# Designing a minibinder against a LamG domain protein

## The target and its site

The target is a LamG domain-containing protein from Mesorhizobium, and the sequence used here may be just one domain of it.

Target sequence: MAINFAGGTNQLLWSPPTSQPVNGCVAFLMKTTQTTVNACPIACWNSSSRNGWGFVINNTLNKILAQGTNTTSTASIQLTSTTSINDGNWHHVAFNYRRNSGTNELFVNGVSEATGATSPSWNPTGSPALALGDNNDTFWPSYVGELAQIGHWSANLDAAEIAGLAKGFTPPKIRPASLISNIPLIREVNDFKAGLVPTVTGTSVSVHPRVVGPWF

The starting minibinder, 70 residues long: QKHLERLLKHDYGNGIYLEVYYWKPTNSYYAYVYSDNLDDEDVLNKITKAEADELVKRGASDDDLERYEQ

Here is the predicted structure of the unmutated complex.
Amino acid sequence: MAINFAGGTNQLLWSPPTSQPVNGCVAFLMKTTQTTVNACPIACWNSSSRNGWGFVINNTLNKILAQGTNTTSTASIQLTSTTSINDGNWHHVAFNYRRNSGTNELFVNGVSEATGATSPSWNPTGSPALALGDNNDTFWPSYVGELAQIGHWSANLDAAEIAGLAKGFTPPKIRPASLISNIPLIREVNDFKAGLVPTVTGTSVSVHPRVVGPWF
Amino acid sequence: QKHLERLLKHDYGNGIYLEVYYWKPTNSYYAYVYSDNLDDEDVLNKITKAEADELVKRGASDDDLERYEQ
């Protein structure tokens, strides 16, 4: 019961989403065979300032990239996976992000695959929209594939917590006091943690990956 | 979660569960079936208030599991 995105205008849009911390974690399950350069499964950003974060598929390397943007750079933060993710299997992606101190870190299937320094020119906050299936802009192409189990935390998660998500523990089971967004995508599209209903364009229901319940 | 109220948790005694939820933002009710077995698919069904009230009043049955695991 995951959600399928056919590309084009297919989108789930929160305008606005819940709060956007300066240090946080976003995690999700994705399944795709898409080879389109920079296709974007999920982004939370301001289309004018380009503040926020997003993810794109690097078709040349078959990798997922976690990106922080701004008006002078399309990739002020750019972390590239070592796992190939567009092979038609479900993959878990998590991004611990920090603005001012510490490191930014990308995890795939519960394993740390990239780290990077913070950038003071990047602002992960102030984005008026969270979009699934595209970047709510023409900047990156639309995603073709499935998404499930989006979680967003107001803290970085530790390695054991991220490993738990990758094994199928749902976001409400992992550091629930810091959880600010829970979008399980089990037939329903709501952000059940934030109490928000998205604008739906086009999407369809697909088979959800295995998880350890309950989804709430 | 401040928006969500669990109205019932039923344990069938075999690692399968049925829970009933009320979600305040849209006044919606849900039946959620899940199991301890990671190979089983979680199933979420939107239900009516009357269906939720009946489940809470009498508890969940094997017929309810069959109905809401689809």

All structures and effects described here come from computational prediction and may not match real binding.

The site consists of loops, mostly near the target's C-terminus. One stretch, I186 to V197, presents the aromatic F192 and the exposed backbone around G195. Another, from V207 onward, ends in the hydrophobic trio P214, W215 and F216. The target's M1 lies nearby.

The starting binder meets these loops with its β-strands. Its W23 and Y30 lie against target F192, its Y21, Y32 and Y34 cover the target's tail, and its L44 rests on target I186, E188 and W215. Each trial edits the best design so far, called the template.

## Trial 1: E41S/D42N

With E41S/D42N, predicted affinity rises. Binder E41, in a loop, donates no such benefit to its replacement as a lasting contact: its hydrogen bond to the backbone of target M1 is lost with serine. On strand 4, N42 grazes target I186, V211 and G213 as D42 did, and now M1 too. Elsewhere, binder L4 reaches target F192, and binder Y30 and S35 form hydrogen bonds to target E188 and G213.

Removing negative charge beside a largely nonpolar patch may help, though neither edit is tested alone. Both enter the template.

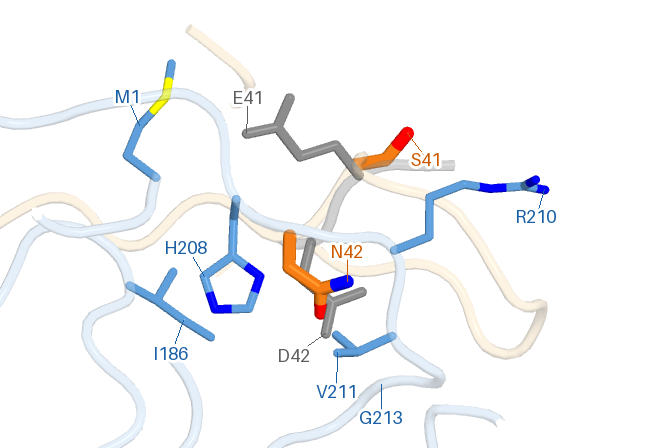
E41S/D42N near target M1, I186, V211 and G213, with old side chains in gray, new ones in orange and target residues in blue. In every panel, a dashed line is a polar contact in that particular model; the text counts only contacts that most of the models share.

## Trial 2: N37E

N37E ranks higher than the template. Asparagine and glutamate alike only brush target V211 and V212 from this loop position. Binder W23 picks up target V197, while binder Y30 and Y32 lose hydrogen bonds to target N190 and W215. These contacts do not explain the gain, but E37 is carried forward.

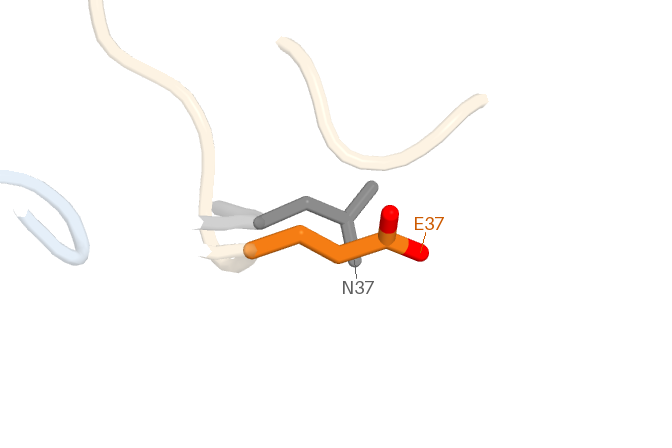
N37E, with no target residue near enough to be drawn.

## Trial 3: H3K

H3K is expected to reduce affinity. In the binder's N-terminal loop, H3 lies against target A194 and G195 and hydrogen bonds to the A194 backbone. Lysine contacts only G195, moving the hydrogen bond there. Binder P25 also leaves target G195, and binder Y30 and L44 leave target F192. A flexible chain may brace this edge less well than a compact ring in this template, which keeps H3.

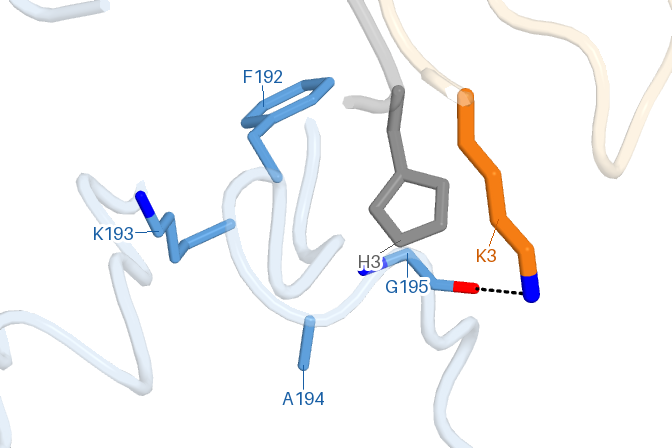
H3K beside target F192, K193, A194 and G195.

## Trial 4: E19I

E19I is predicted to boost binding. Neither residue at this strand 2 position holds a steady contact with the target. Nearby, however, binder Y30 and Y32 engage target F216, and the backbone of binder D40 hydrogen bonds to target R210, although binder S35 and L38 lose contacts.

Isoleucine is β-branched and well suited to strands, so it may steady the sheet that carries the aromatic side chains. I19 joins the template.

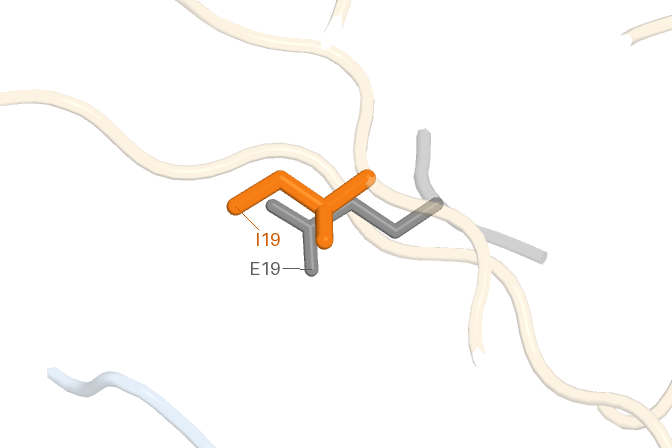
E19I, which has no target residue close enough to show.

## Trial 5: W23F

Predicted affinity falls with W23F. From strand 2, tryptophan covers target N190, F192, G195 and V197 and hydrogen bonds to the F192 backbone. Phenylalanine is smaller and lacks the indole NH, so it gives up both V197 and that bond.

The binder also shifts: its L4 gains target F192 and W215, but its Y30 and Y32 release target F216. Here the exchange appears unfavorable, and W23 stays.

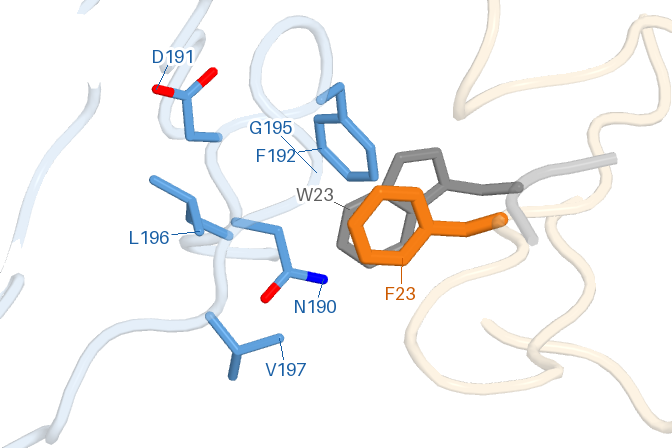
W23F among target N190, F192, G195 and V197.

## Trial 6: Y32F/L38I/D39E/L44R

Y32F/L38I/D39E/L44R ranks far lower, and the variant cannot be placed on the target with confidence. In the template, binder Y32 lies on target P214, W215 and F216 and hydrogen bonds to the F216 backbone, while binder L44 nestles against target I186, W215 and F216. In the loop, binder L38 touches target F169 and V212, and binder D39 makes only glancing contact.

Losing a hydroxyl and pushing a charge into a hydrophobic patch are plausible causes, but the edits cannot be separated. None is kept.

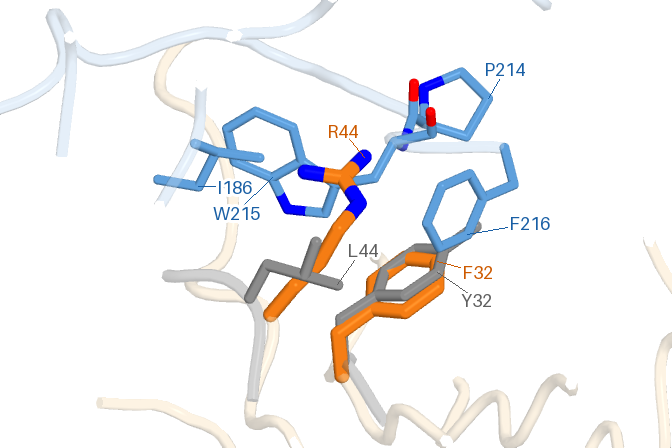
L44R and Y32F, laid onto the earlier design's pose, near target I186, P214, W215 and F216.

## Trial 7: Y21F/W23L/Y30M/Y34L

Y21F/W23L/Y30M/Y34L is expected to reduce affinity sharply, leaving no reliable binding mode. These positions form much of the binder's aromatic face: Y21 meets target F216, W23 and Y30 flank target F192, and Y34 covers target G213 and P214. The replacements are hydrophobic, but all lack the original polar groups and most lack a ring. Hydrophobicity alone seems insufficient, and the template is unchanged.

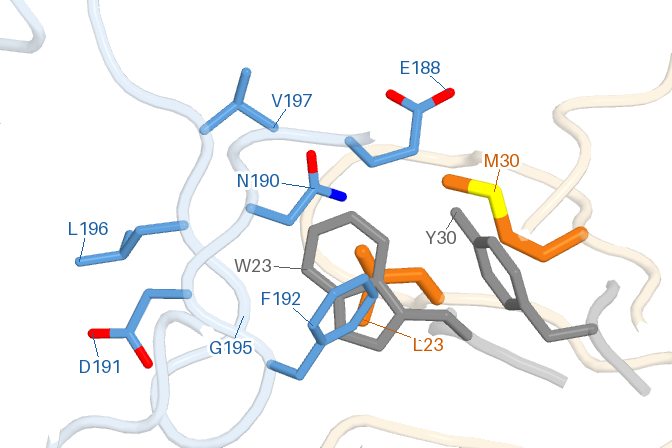
W23L and Y30M near target E188, N190, F192 and G195.

## Trial 8: H3K

H3K, now on the template containing I19, makes predicted affinity fall steeply. Lysine again trades the histidine's hold on target A194 for a hydrogen bond to the G195 backbone. This time binder W23 also loses target V197 and its bond to target F192, and binder P25 leaves target G195. Position 3 appears to influence how its neighbors sit on this loop. H3 remains.

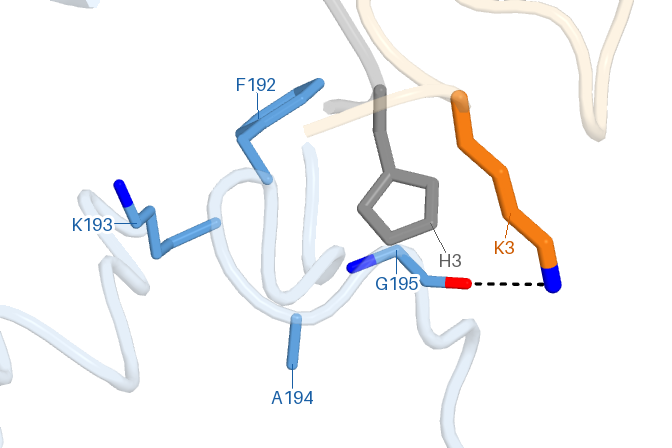
H3K next to the target loop from F192 to G195.

## Trial 9: A50E

A50E is predicted to diminish binding. The position lies in the binder's helix, and neither residue has a lasting target contact. Binder N42 gains target W215, while binder D40 and S41 lose their hold on target R210 and V211. Any effect is presumably indirect, and the contacts do not reveal its route. The edit is dropped.

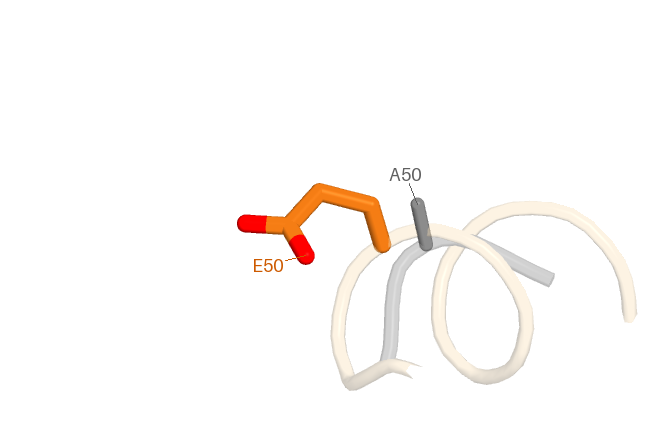
A50E, too far from the target for any of its residues to be drawn.

## Trial 10: W23F/L38P

W23F/L38P ranks far below the template. As in trial 5, F23 loses target V197 and the bond to target F192, and the binder shifts. P38 also abandons the leucine's packing on target F169 and V212, merely skimming R210. Since the drop exceeds that for W23F alone, proline probably adds a cost, through lost packing or a constrained loop. Neither edit is kept.

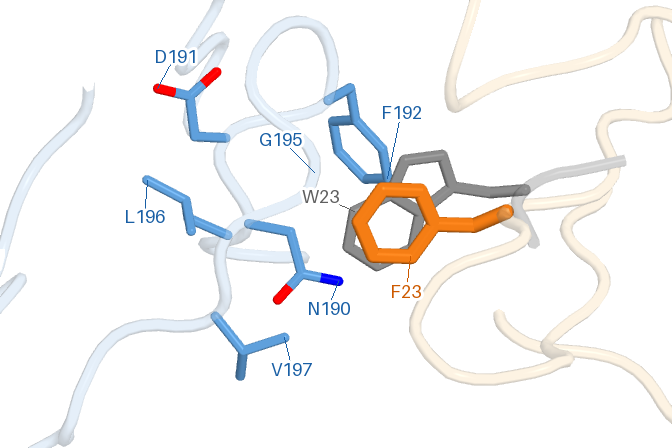
W23F facing target N190, F192, G195 and V197.

## Trial 11: K2P/H3K/I16S/W23F

K2P/H3K/I16S/W23F is expected to enhance affinity. Binder positions 2, in the N-terminal loop, and 16, on strand 2, have no steady target contact before or after. K3 touches only target G195, without a hydrogen bond, and F23 keeps target N190, F192 and G195 while losing V197 and the backbone bond. The binder shifts, its Y30 and Y32 leaving target F216 as its L4 gains target F192 and W215. Binder R6 now hydrogen bonds to the F216 backbone.

H3K and W23F each rank lower alone, so their effects depend on context. Proline may stiffen the N-terminus in a way that suits the shifted pose, but no edit can be credited individually. All four enter the template.

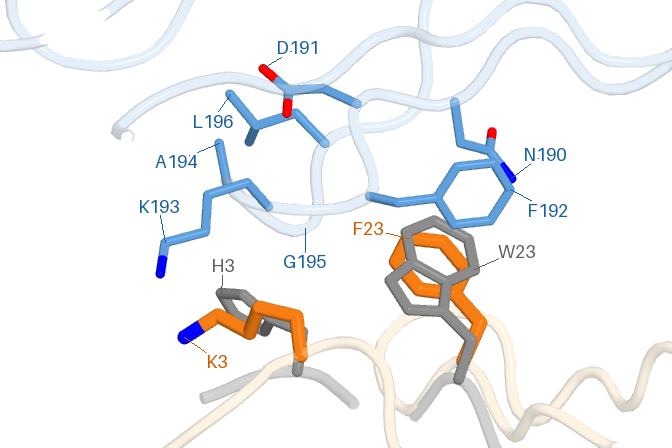
W23F and H3K around target N190, F192, A194 and G195.

## Trial 12: F23V/D40Q

With F23V/D40Q, predicted affinity falls sharply and the binder's placement becomes uncertain. Valine is probably too short to span target N190, F192 and G195 as F23 does. Binder D40, in a loop, packs against target M1 and V207 and hydrogen bonds to the M1 and H208 backbones, an arrangement that longer, neutral glutamine may not reproduce. Either edit could be responsible, and both are discarded.

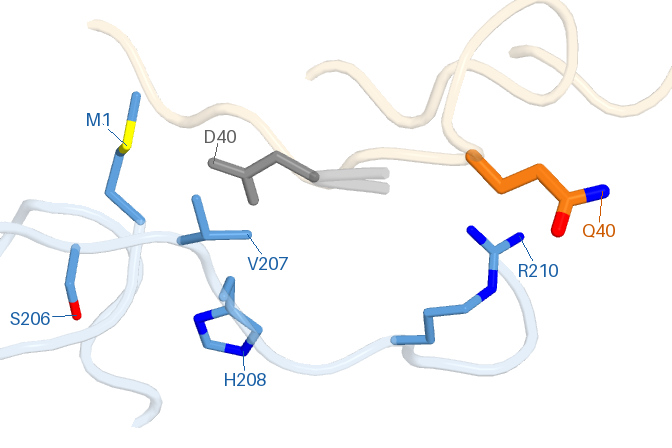
D40Q, laid onto the earlier design's pose, near target M1, V207, H208 and R210.

## Trial 13: I19M

I19M leaves predicted affinity about level. In the current pose binder I19 touches target P214, and methionine does the same, though binder D40 loses its bond to target H208. Either nonpolar side chain seems adequate, so β-branching is apparently not essential here. The template retains I19.

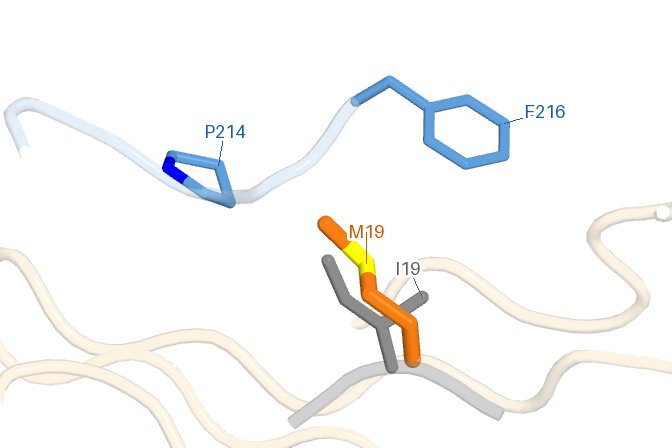
I19M beside target P214 and F216.

## Trial 14: D39V

D39V ranks about the same as the template. Aspartate at this loop position only grazes target V207 and H208, and valine grazes these and R210. With so little contact, swapping a charge for a hydrophobic group seems to matter little. D39 stays.

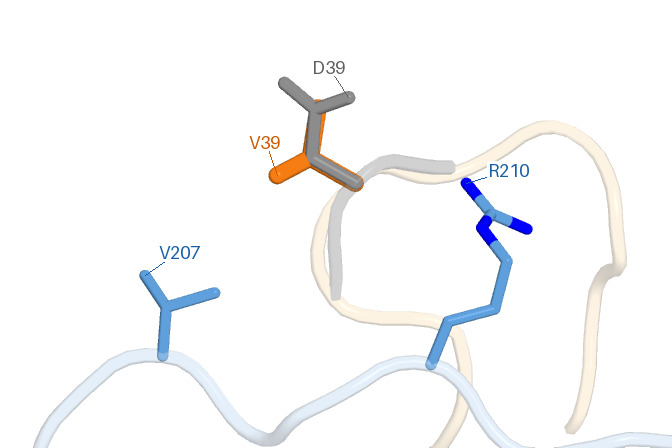
D39V near target V207 and R210.

## Trial 15: Y21F/Y32R/D39S/L44P

Y21F/Y32R/D39S/L44P is predicted to diminish binding greatly. Binder F21 still touches target F216 but loses W215 and the tyrosine's bond to the F216 backbone. R32 scarcely reaches target P214, whereas Y32 lies on P214 and W215 and bonds to the W215 backbone. P44 gives up the leucine's packing on target I186, E188, F192 and W215, and proline may also disrupt strand 4.

The pose shifts, and a new backbone bond from binder S39 to target V211 does not compensate. The shared loss of contact with target W215 is a likely cause. No edit is kept.

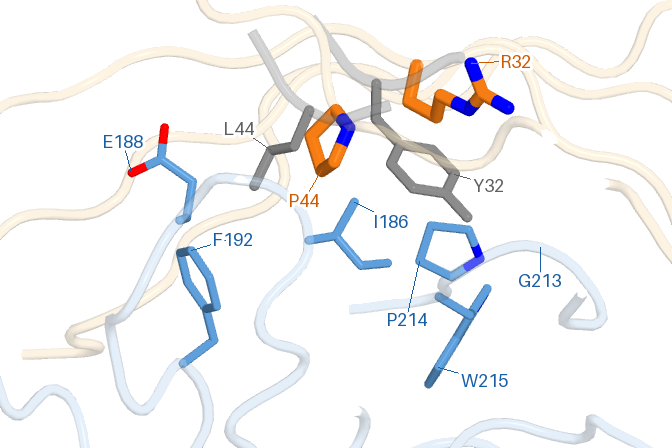
Y32R and L44P near target I186, E188, F192, P214 and W215.

## Trial 16: F23L/D36K

F23L/D36K is expected to reduce affinity greatly, and no dependable pose emerges. Leucine removes the ring that lies on target N190, F192 and G195. Binder D36 hydrogen bonds through its backbone to target R210, and lysine would bring a positive charge near that arginine. Both changes could hurt, and the template stands.

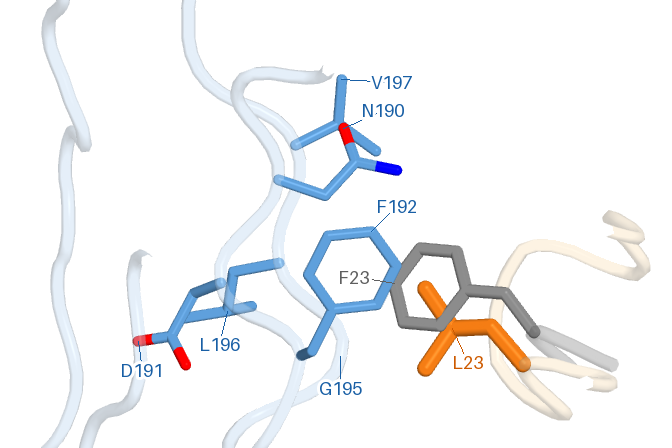
F23L among target N190, F192, G195 and V197.

## Trial 17: F23M

F23M ranks far lower. Methionine touches the same target residues as phenylalanine, N190, F192 and G195, and the changes elsewhere are mostly gains, so the contacts do not account for the drop. A flat, rigid ring may fit this surface better than a flexible chain, which agrees with the leucine and valine variants. F23 stays.

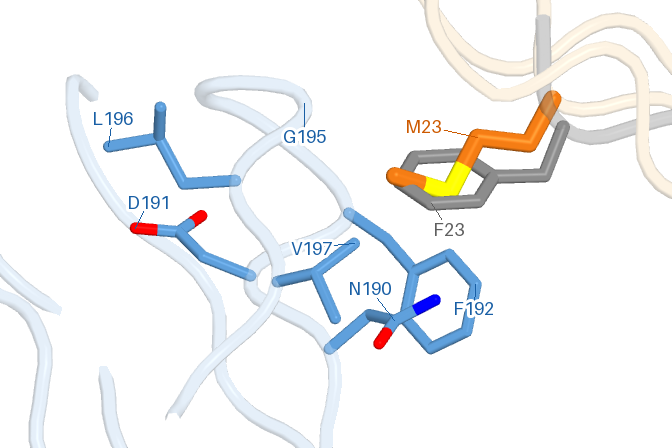
F23M against target N190, F192 and G195.

## The final design

The best design is the template from trial 11, carrying K2P/H3K/I16S/E19I/W23F/N37E/E41S/D42N. It ranks far higher than the start, and its interface is predicted with confidence.

Final sequence: QPKLERLLKHDYGNGSYLIVYYFKPTNSYYAYVYSDELDDSNVLNKITKAEADELVKRGASDDDLERYEQ

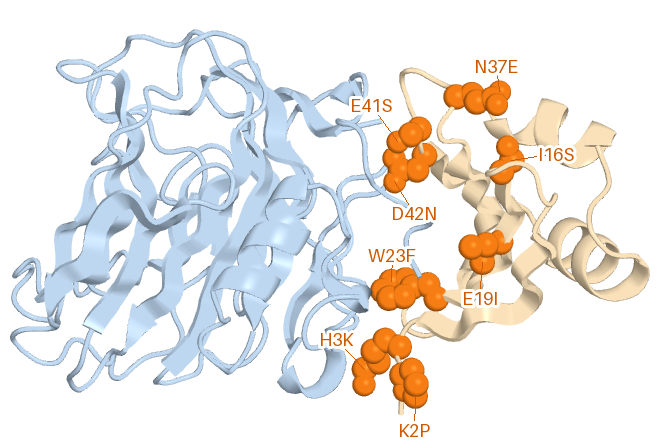
The final complex, with the target in pale blue, the binder in pale orange and side chains that differ from the start as orange spheres.

## What this target wants from a binder

The predictions favor an aromatic ring at binder position 23, against target N190, F192 and G195. Tryptophan is preferred with the original N-terminus, while phenylalanine succeeds together with P2, K3 and S16. Every variant with a nonaromatic residue there ranks far lower.

The target's P214, W215 and F216 appear to want both hydrophobic cover and partners for their backbone. Binder L4 and L44 bridge target F192 and W215, binder Y21, Y32 and Y34 combine packing with hydrogen bonds, and binder Y30 covers target E188 and F192. The tyrosines and L44 are only edited in groups, so their individual importance is inferred. Binder position 19 does well with isoleucine or methionine.

At the rim, the modelled interface uses polar residues: binder R6 at target F216, D36 at target R210, D40 at target M1 and H208, and N45 at target R187. The predictions also favor E37 and the neutral pair S41 and N42 in the binder, while position 39 tolerates valine. They disfavor stripping the aromatic face, variants with arginine or proline at its core positions 32 and 44, glutamate at 50, and H3K or W23F made alone.